Designing a minibinder for a metal-dependent transcriptional regulator

The surface this binder covers is a patch of strands and loops beside a helix, where hydrophobic side chains lie among charged ones. It belongs to a metal-dependent transcriptional regulator from Methanomicrobiales, and the sequence shown may be one domain of that protein. All structures and binding outcomes here come from computation, not experiment.

Target: MQSGEEEVSPRKAEYLKYILESEGCVKTTDIAHNFGISPSTGTKAIREMAEAGLLFHTPYAGAILTEKGEHIAQFIQRRHRILALLLSHYGFTPGEACAEVKRFEHHVSRDAVNRICASLGHPMMSVCGRIKHEEGCCIESTE

Starting design, a 77-residue minibinder: LKDMLLEIARQFEEQFREAGHNSGAFFRRVRQIIREAGSAREIIRELERLKRSLKGRPFRFIRRVIILLVNYVEDNN

The two are predicted to dock like this:
């Protein structure tokens, strides 16, 4: 059961995905800037993720993904990209697919993501970026 | 600055050990670099040198610490 890795709030999931895509670390202000929220709201989110063991937060220098945070962020990114690819087969543009997936992706289990991935033929690329497969989830494709 | 970096090293060493990685020598070298350096820029130079011999998780860790330090230096100039 992988529920603990998938139980972050939708907003924090977006932050973790962004941090992962930013080389695994960000300045304290980057969250607020990128997501258009107040500096205090951004800092609070970083502190909460650090208290949950997802980030190491260093005041005025920034934050770095922990091993736990990186693992969760990788799943969040993979889930998003697999679901966006699925929707793109049904008339969604990349932007439309990404926006629609954000509405429901946090309810989709790891098992469901893996089954959808298999039905799509273990894709290596989504409309929004490369798909990094987890050990044991899509073991057929190694490229 | 040094206290911050030493805390990062301590916490990541624990995480590597929990994952089954024998990382004591690596983190001893990292702490040595942090303690002996005379400036943030010297720490960056020594970590860049160390990074050249690394792969995988230690490489990513060092790269991230370097990015953090570069940001720190830029913000404090």
């Amino acid at each position: 059961m992988q529920s603990g890795e998938e139980e972050v709030s939708p907003r924090k999931a977006e932050y973790l995905k962004y941090i992962l895509e930013s080389e695994g670390c960000v300045k304290t202000t980057d969250i607020a800037h990128n997501f258009g929220i107040s500096p205090s709201t951004g800092t609070k989110a970083i502190r909460e993720m650090a208290e949950a063991g997802l980030l190491f937060h260093t005041p005025y220098a920034g934050a770095i993904l922990t091993e736990k945070g990186e693992h969760i962020a990788q799943f969040i990114q993979r889930r998003h990209r697999i679901l966006a690819l699925l929707l793109s087969h049904y008339g969604f543009t990349p932007g439309e697919a990404c926006a629609e997936v954000k509405r429901f992706e946090h309810h989709v289990s790891r098992d469901a993501v893996n089954r959808i991935c298999a039905s799509l033929g273990h894709p290596m690329m989504s409309v929004c970026g490369r798909i990094k497969h987890e050990e044991g989830c899509c073991i057929e494709s190694t490229e | 600055l040094k206290d911050m970096l030493l805390e990062i090293a301590r916490q990541f060493e624990e995480q590597f050990r929990e994952a089954g990685h024998n990382s004591g020598a690596f983190f001893r070298r990292v702490r040595q670099i942090i303690r002996e350096a005379g400036s943030a820029r010297e720490i960056i130079r020594e970590l860049e040198r160390l990074k050249r011999s690394l792969k995988g998780r230690p490489f990513r860790f060092i790269r991230r610490v370097i990015i953090l330090l570069v940001n720190y230096v830029e913000d404090n100039n």

The binder initially meets the target mainly through helices 1 and 4. Each mutant is built from and compared with the current lead, the best design so far, beginning with the starting design.

Mutant 1. What does Q15T in helix 1 do? Result: it is predicted to diminish binding. Binder Q15 rests against target T66 and hydrogen-bonds to the backbone of target E67, whereas threonine only touches E67. The shorter side chain probably cannot reach far enough to make that bond.

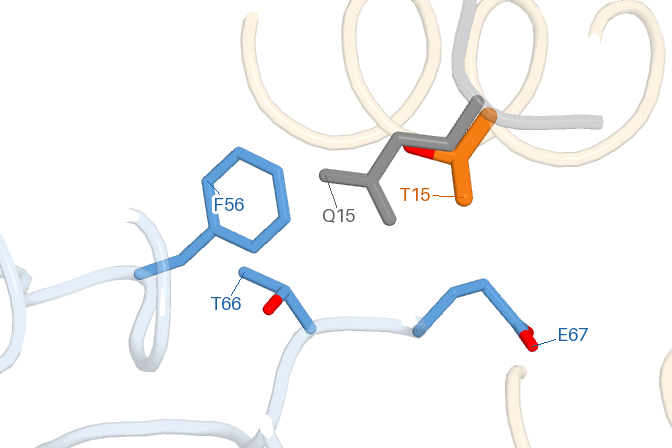
Q15T near target F56, T66 and E67, with the old side chain gray, the new one orange and target residues blue. These views use one predicted model apiece and draw its polar contacts as dashes; a bond that most other predictions lack is treated as absent in the text.

Mutant 2. How does F12H/I67L/N71A, spanning helices 1 and 4, fare? Result: this mutant is less likely to bind, by the model. In the current lead, F12 lies against target F56, I64 and T66, while binder I67 meets target C25 and binder N71 meets target K27. The mutant cannot be placed reliably on the target, and this comparison cannot separate the three substitutions.

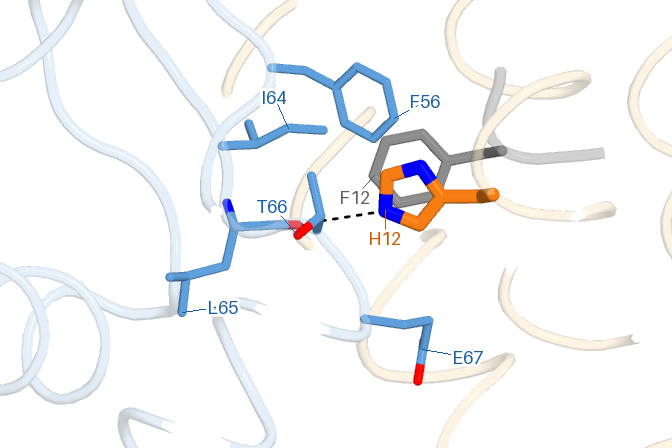
F12H beside target F56, I64 and T66.

Mutant 3. What about Q15H? Result: the substitution is predicted to be deleterious. Like threonine, histidine touches target E67 but gives up the backbone hydrogen bond and the contact with target T66. Being polar seems insufficient here without glutamine's particular reach and geometry.

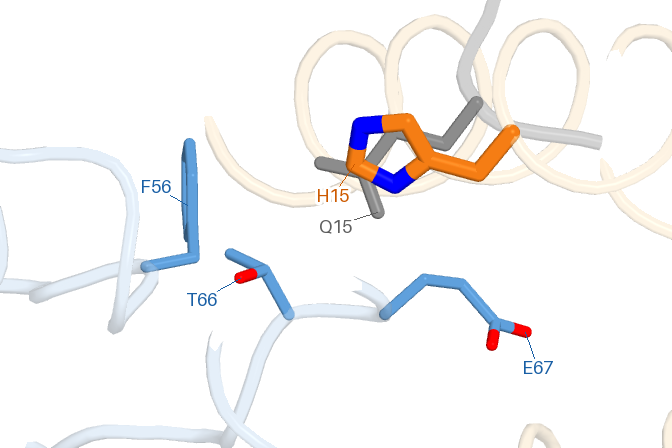
Q15H with target F56, T66 and E67.

Mutant 4. What happens with I8V/R60Q/D75N? Result: binding is predicted to diminish. In helix 1, the smaller V8 keeps target F56 but loses T58. In helix 4, R60Q removes a glancing contact with target E70, and D75N trades a salt bridge to target K27 for a hydrogen bond to the backbone of target Y60. Binder E74 takes over the bridge to K27, while binder R57 stops packing against target E67. Several small losses may add up.

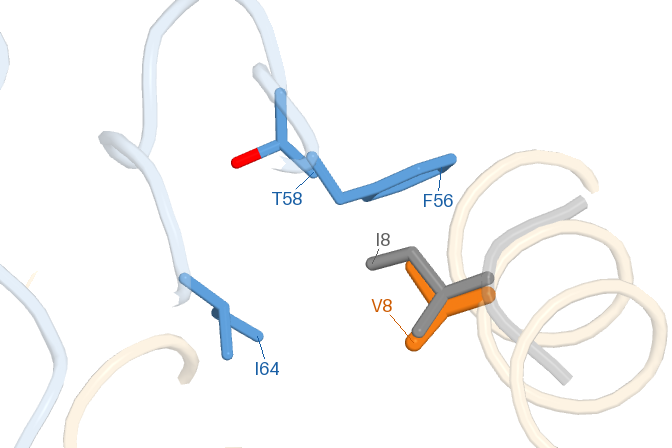
I8V next to target F56, T58 and I64.

Mutant 5. How does Q11V/R64Y/I67Y compare? Result: it is far less likely to bind, by the model. In helix 4 of the current lead, R64 hydrogen-bonds to the backbone of target E23, lies against target G24 and I64, and forms a salt bridge with target E70. Binder Q11 and I67 touch target F56 and C25, respectively. No dependable arrangement emerges for the mutant, so lost charge and added aromatic bulk are only possible explanations.

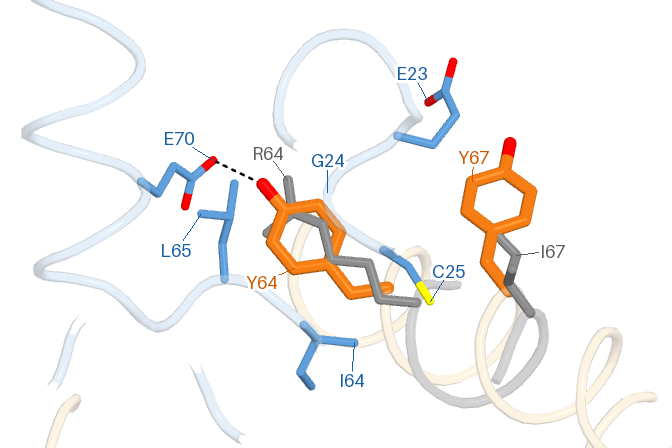
R64Y and I67Y near target E23, C25, I64 and E70.

Mutant 6. What is the effect of Q15R? Result: it is predicted to be deleterious. The model cannot settle where this binder sits, leaving the fate of the contacts with target T66 and E67 unknown. With shorter, ring-shaped and longer replacements all falling behind, glutamine's exact fit appears to matter.

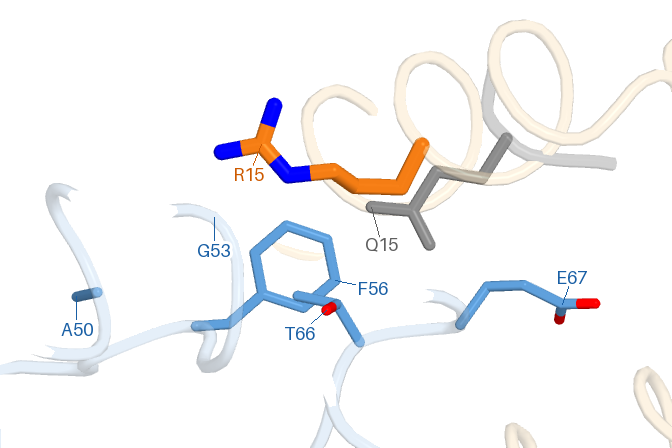
Q15R among target residues including F56, T66 and E67.

Mutant 7. What does the charge reversal R64E do? Result: it is predicted to diminish binding sharply. Glutamate brings a negative charge to the position that pairs with target E70, and it cannot donate arginine's hydrogen bond to the backbone of target E23. Repulsion is plausible, though the mutant's placement is uncertain. This single substitution shows how much the prediction depends on binder position 64.

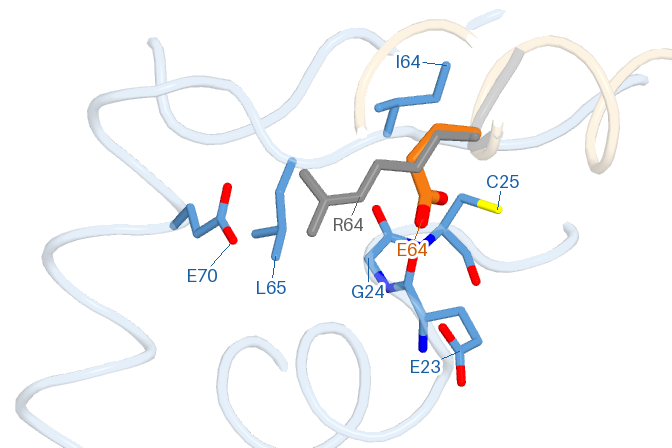
R64E laid onto the earlier design's pose, near target E23, I64 and E70.

Mutant 8. What does F12H do by itself? Result: the mutant is less likely to bind, by the model. Phenylalanine suits the largely hydrophobic patch of target F56, I64 and T66, and the smaller, more polar histidine probably suits it less, although its contacts cannot be assigned. F12H could thus account for the decline in mutant 2, without proving the other substitutions there harmless.

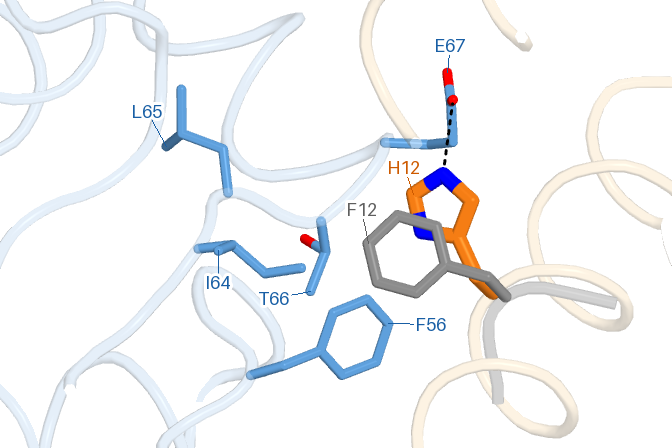
F12H with target F56, I64, L65, T66 and E67.

Mutant 9. How about R60Y in helix 4? Result: the predicted effect is deleterious. Binder R60 only grazes target E70, and the tyrosine version has no well-defined placement, so contacts explain little. A positive charge near this acidic part of the target may help even at a distance.

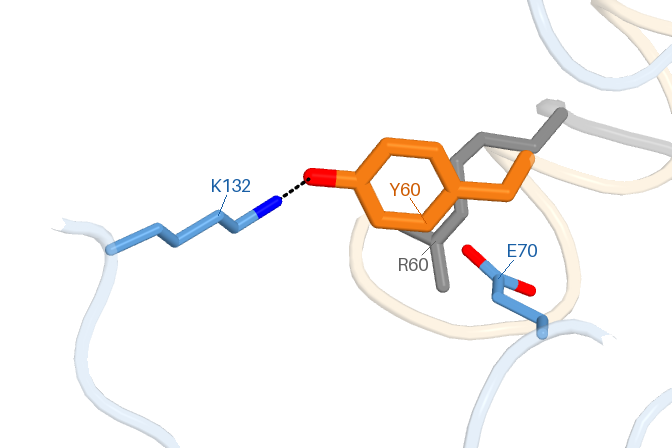
R60Y near target E70 and K132.

Mutant 10. What comes of Q15M/F16K/R60H? Result: the combination is predicted to be strongly deleterious. Methionine lacks the amide with which binder Q15 bonds to the backbone of target E67. In the current lead, F16 and R60 merely brush target E67 and E70, respectively. The mutant's position on the target is unresolved, and the large drop cannot be traced to one substitution.

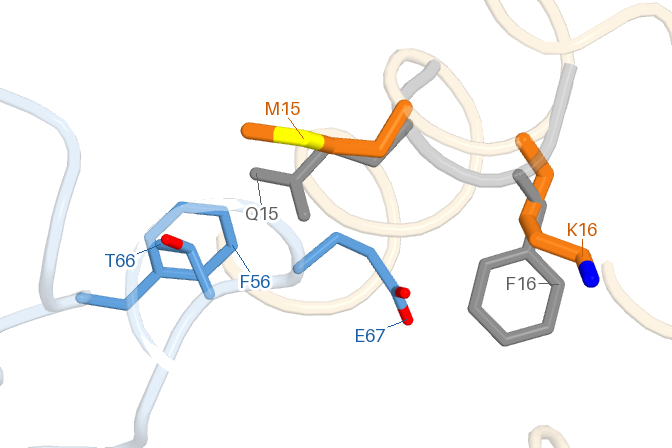
Q15M and F16K laid onto the earlier design's pose, beside target F56, T66 and E67.

Mutant 11. Where does Q11R/F16H/R63Q land? Result: it is predicted to diminish binding, so the starting design remains the current lead. Binder R11 keeps the contact with target F56, and binder H16 turns a faint contact with target E67 into packing and a hydrogen bond. In helix 4, however, R63Q gives up a salt bridge to target E23. That loss may outweigh the gain.

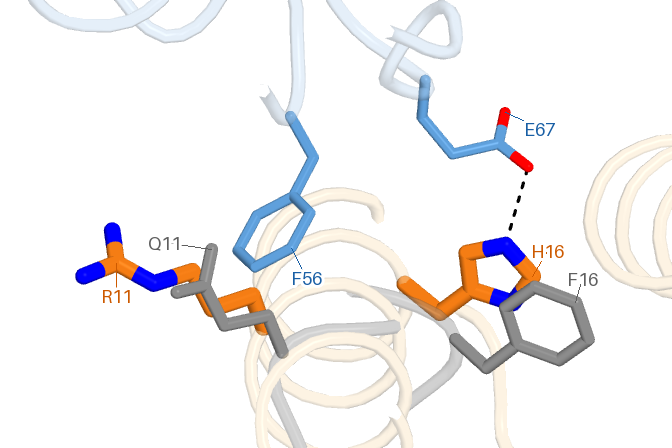
Q11R and F16H with target F56 and E67.

Mutant 12. What happens with E13D/P58R/L68V? Result: it is predicted to boost binding and becomes the current lead. Binder positions 13, in helix 1, and 58, in a loop, make no lasting target contact before or after. In helix 4, L68V keeps target I64 but releases A61 and G62. Binder I8, F12 and R64 gain packing against target I64, L65 and E23, respectively, while binder R57 loses its packing with target E67 and binder D75 its bridge to target K27. Valine may let the helices settle differently, but its contribution is not isolated.

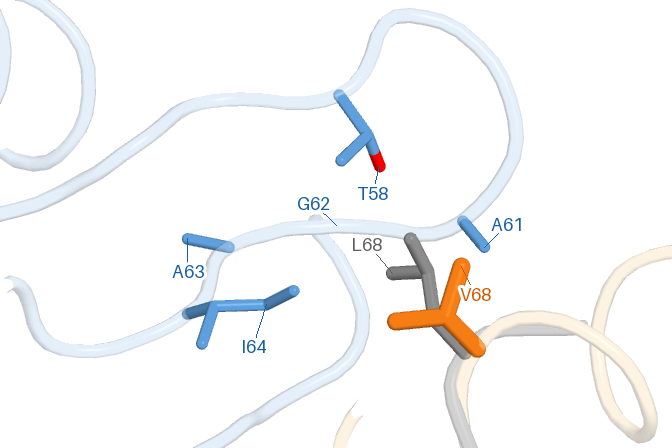
L68V near target A61, G62 and I64.

Mutant 13. What does V30A in helix 2 do? Result: the mutant is far more likely to bind, by the model, and takes over as the current lead. Neither valine nor alanine holds a target contact, yet the binder shifts on the target. Binder I8 gains target A61 and leaves F56 and I64, binder E7 also leaves target F56, and binder F12 gains target H57 and T58. The effect looks indirect, perhaps arising from how the binder's own helices fit together.

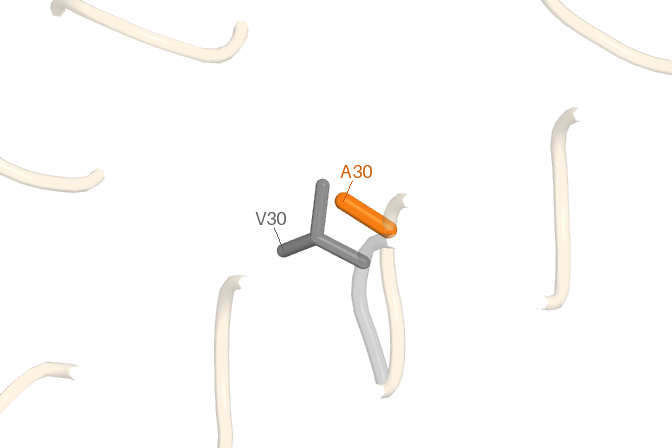
V30A, with the old binder laid onto the new pose and no target residue close enough to draw.

Mutant 14. How does Q11E in helix 1 fare? Result: it is predicted to be neutral and is not kept. Binder Q11 now rests against target T58, whereas glutamate only skims T58 and P59. Binder I67 also loses contact with target E23. Neither contact appears decisive.

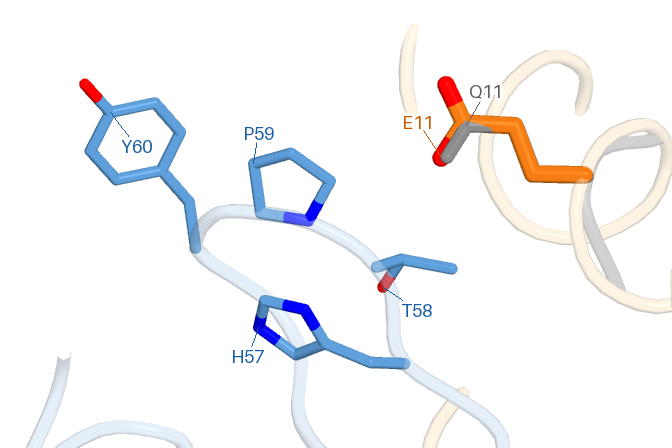
Q11E beside target H57, T58, P59 and Y60.

Mutant 15. What about E7M/V65L/Y72K? Result: predicted binding is about unchanged, and the current lead stays. E7M drops a faint contact with target Y60, V65L loosens contact with target I64, and Y72K exchanges packing against target A61 for a hydrogen bond to the backbone of target Y60. Binder F16, F61 and D75 gain packing with target I64, F56 and K27, respectively. Gains and losses may cancel.

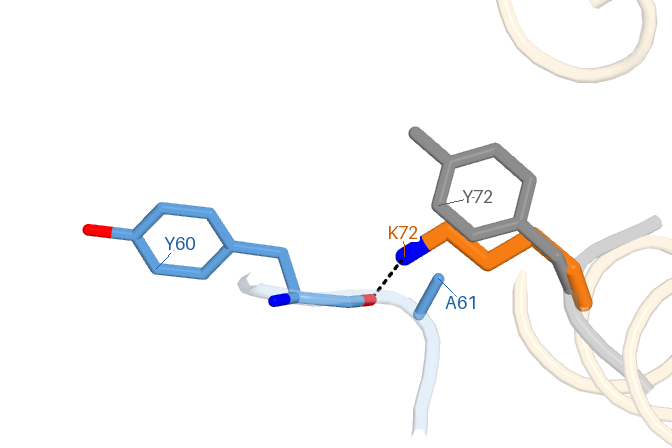
Y72K next to target Y60 and A61.

Mutant 16. What does R60K/V65Y/V68F in helix 4 do? Result: it is predicted to be deleterious and is set aside. Binder K60 preserves the salt bridge to target E70, and binder Y65 still meets target I64. Binder F68 adds target V26 and G62 to valine's C25, A61 and I64, and binder D75 gains packing with target K27. However, binder R64 loses its backbone hydrogen bond to target E23 and its contact with C25, while binder N71 leaves target K27. The larger rings may push their neighbors out of position.

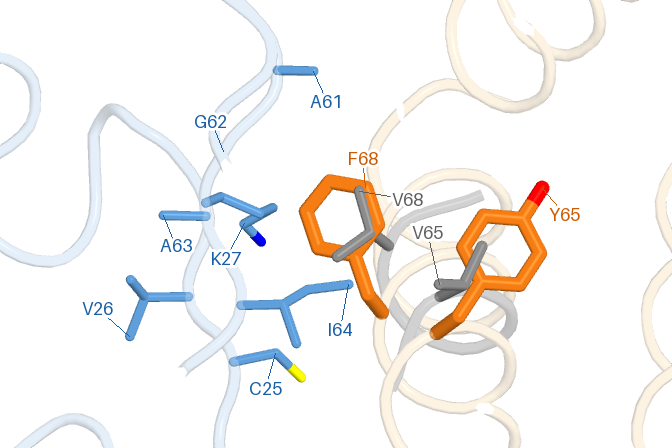
V68F and V65Y among target residues including C25, V26, A61 and I64.

The best design overall is mutant 13, which carries E13D/V30A/P58R/L68V. By the model it is far more likely to bind than the starting design, and its interface is confidently predicted.

Final design: LKDMLLEIARQFDEQFREAGHNSGAFFRRARQIIREAGSAREIIRELERLKRSLKGRRFRFIRRVIIVLVNYVEDNN

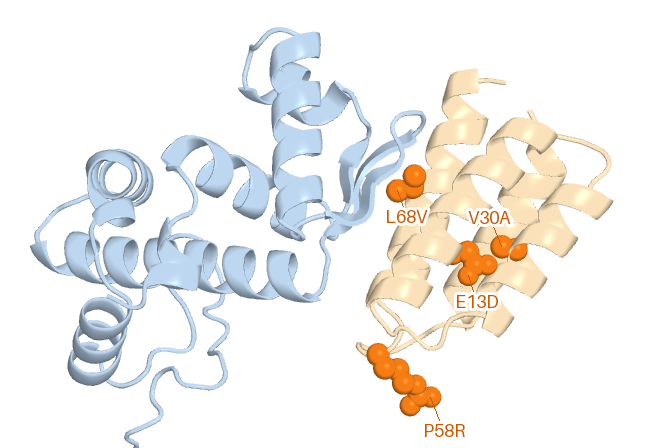
The whole final complex, with the target pale blue, the binder pale orange and side chains that differ from the start as orange spheres.

What does this target want from a binder? On helix 1, the predictions favor phenylalanine at position 12, against target F56 and I64, and glutamine at 15, whose amide reaches the target backbone, at H57 in the final design. On helix 4, they favor arginine at 64, linking target E70 and the backbone of E23, and probably a positive side chain at 60, also facing E70. These preferences come mostly from mutants made before the binder shifts, but all four residues remain in the final interface.

The predictions also favor compact side chains: alanine at binder position 30, away from the target, and, less certainly, valine at 68, which is changed only alongside other substitutions. Binder positions 7, 11 and 72 appear more tolerant in the final arrangement. The changes they disfavor are a negative charge at binder position 64, histidine at 12, replacing glutamine at 15, tyrosine at 60 and, tentatively, bulky rings at 65 and 68 together.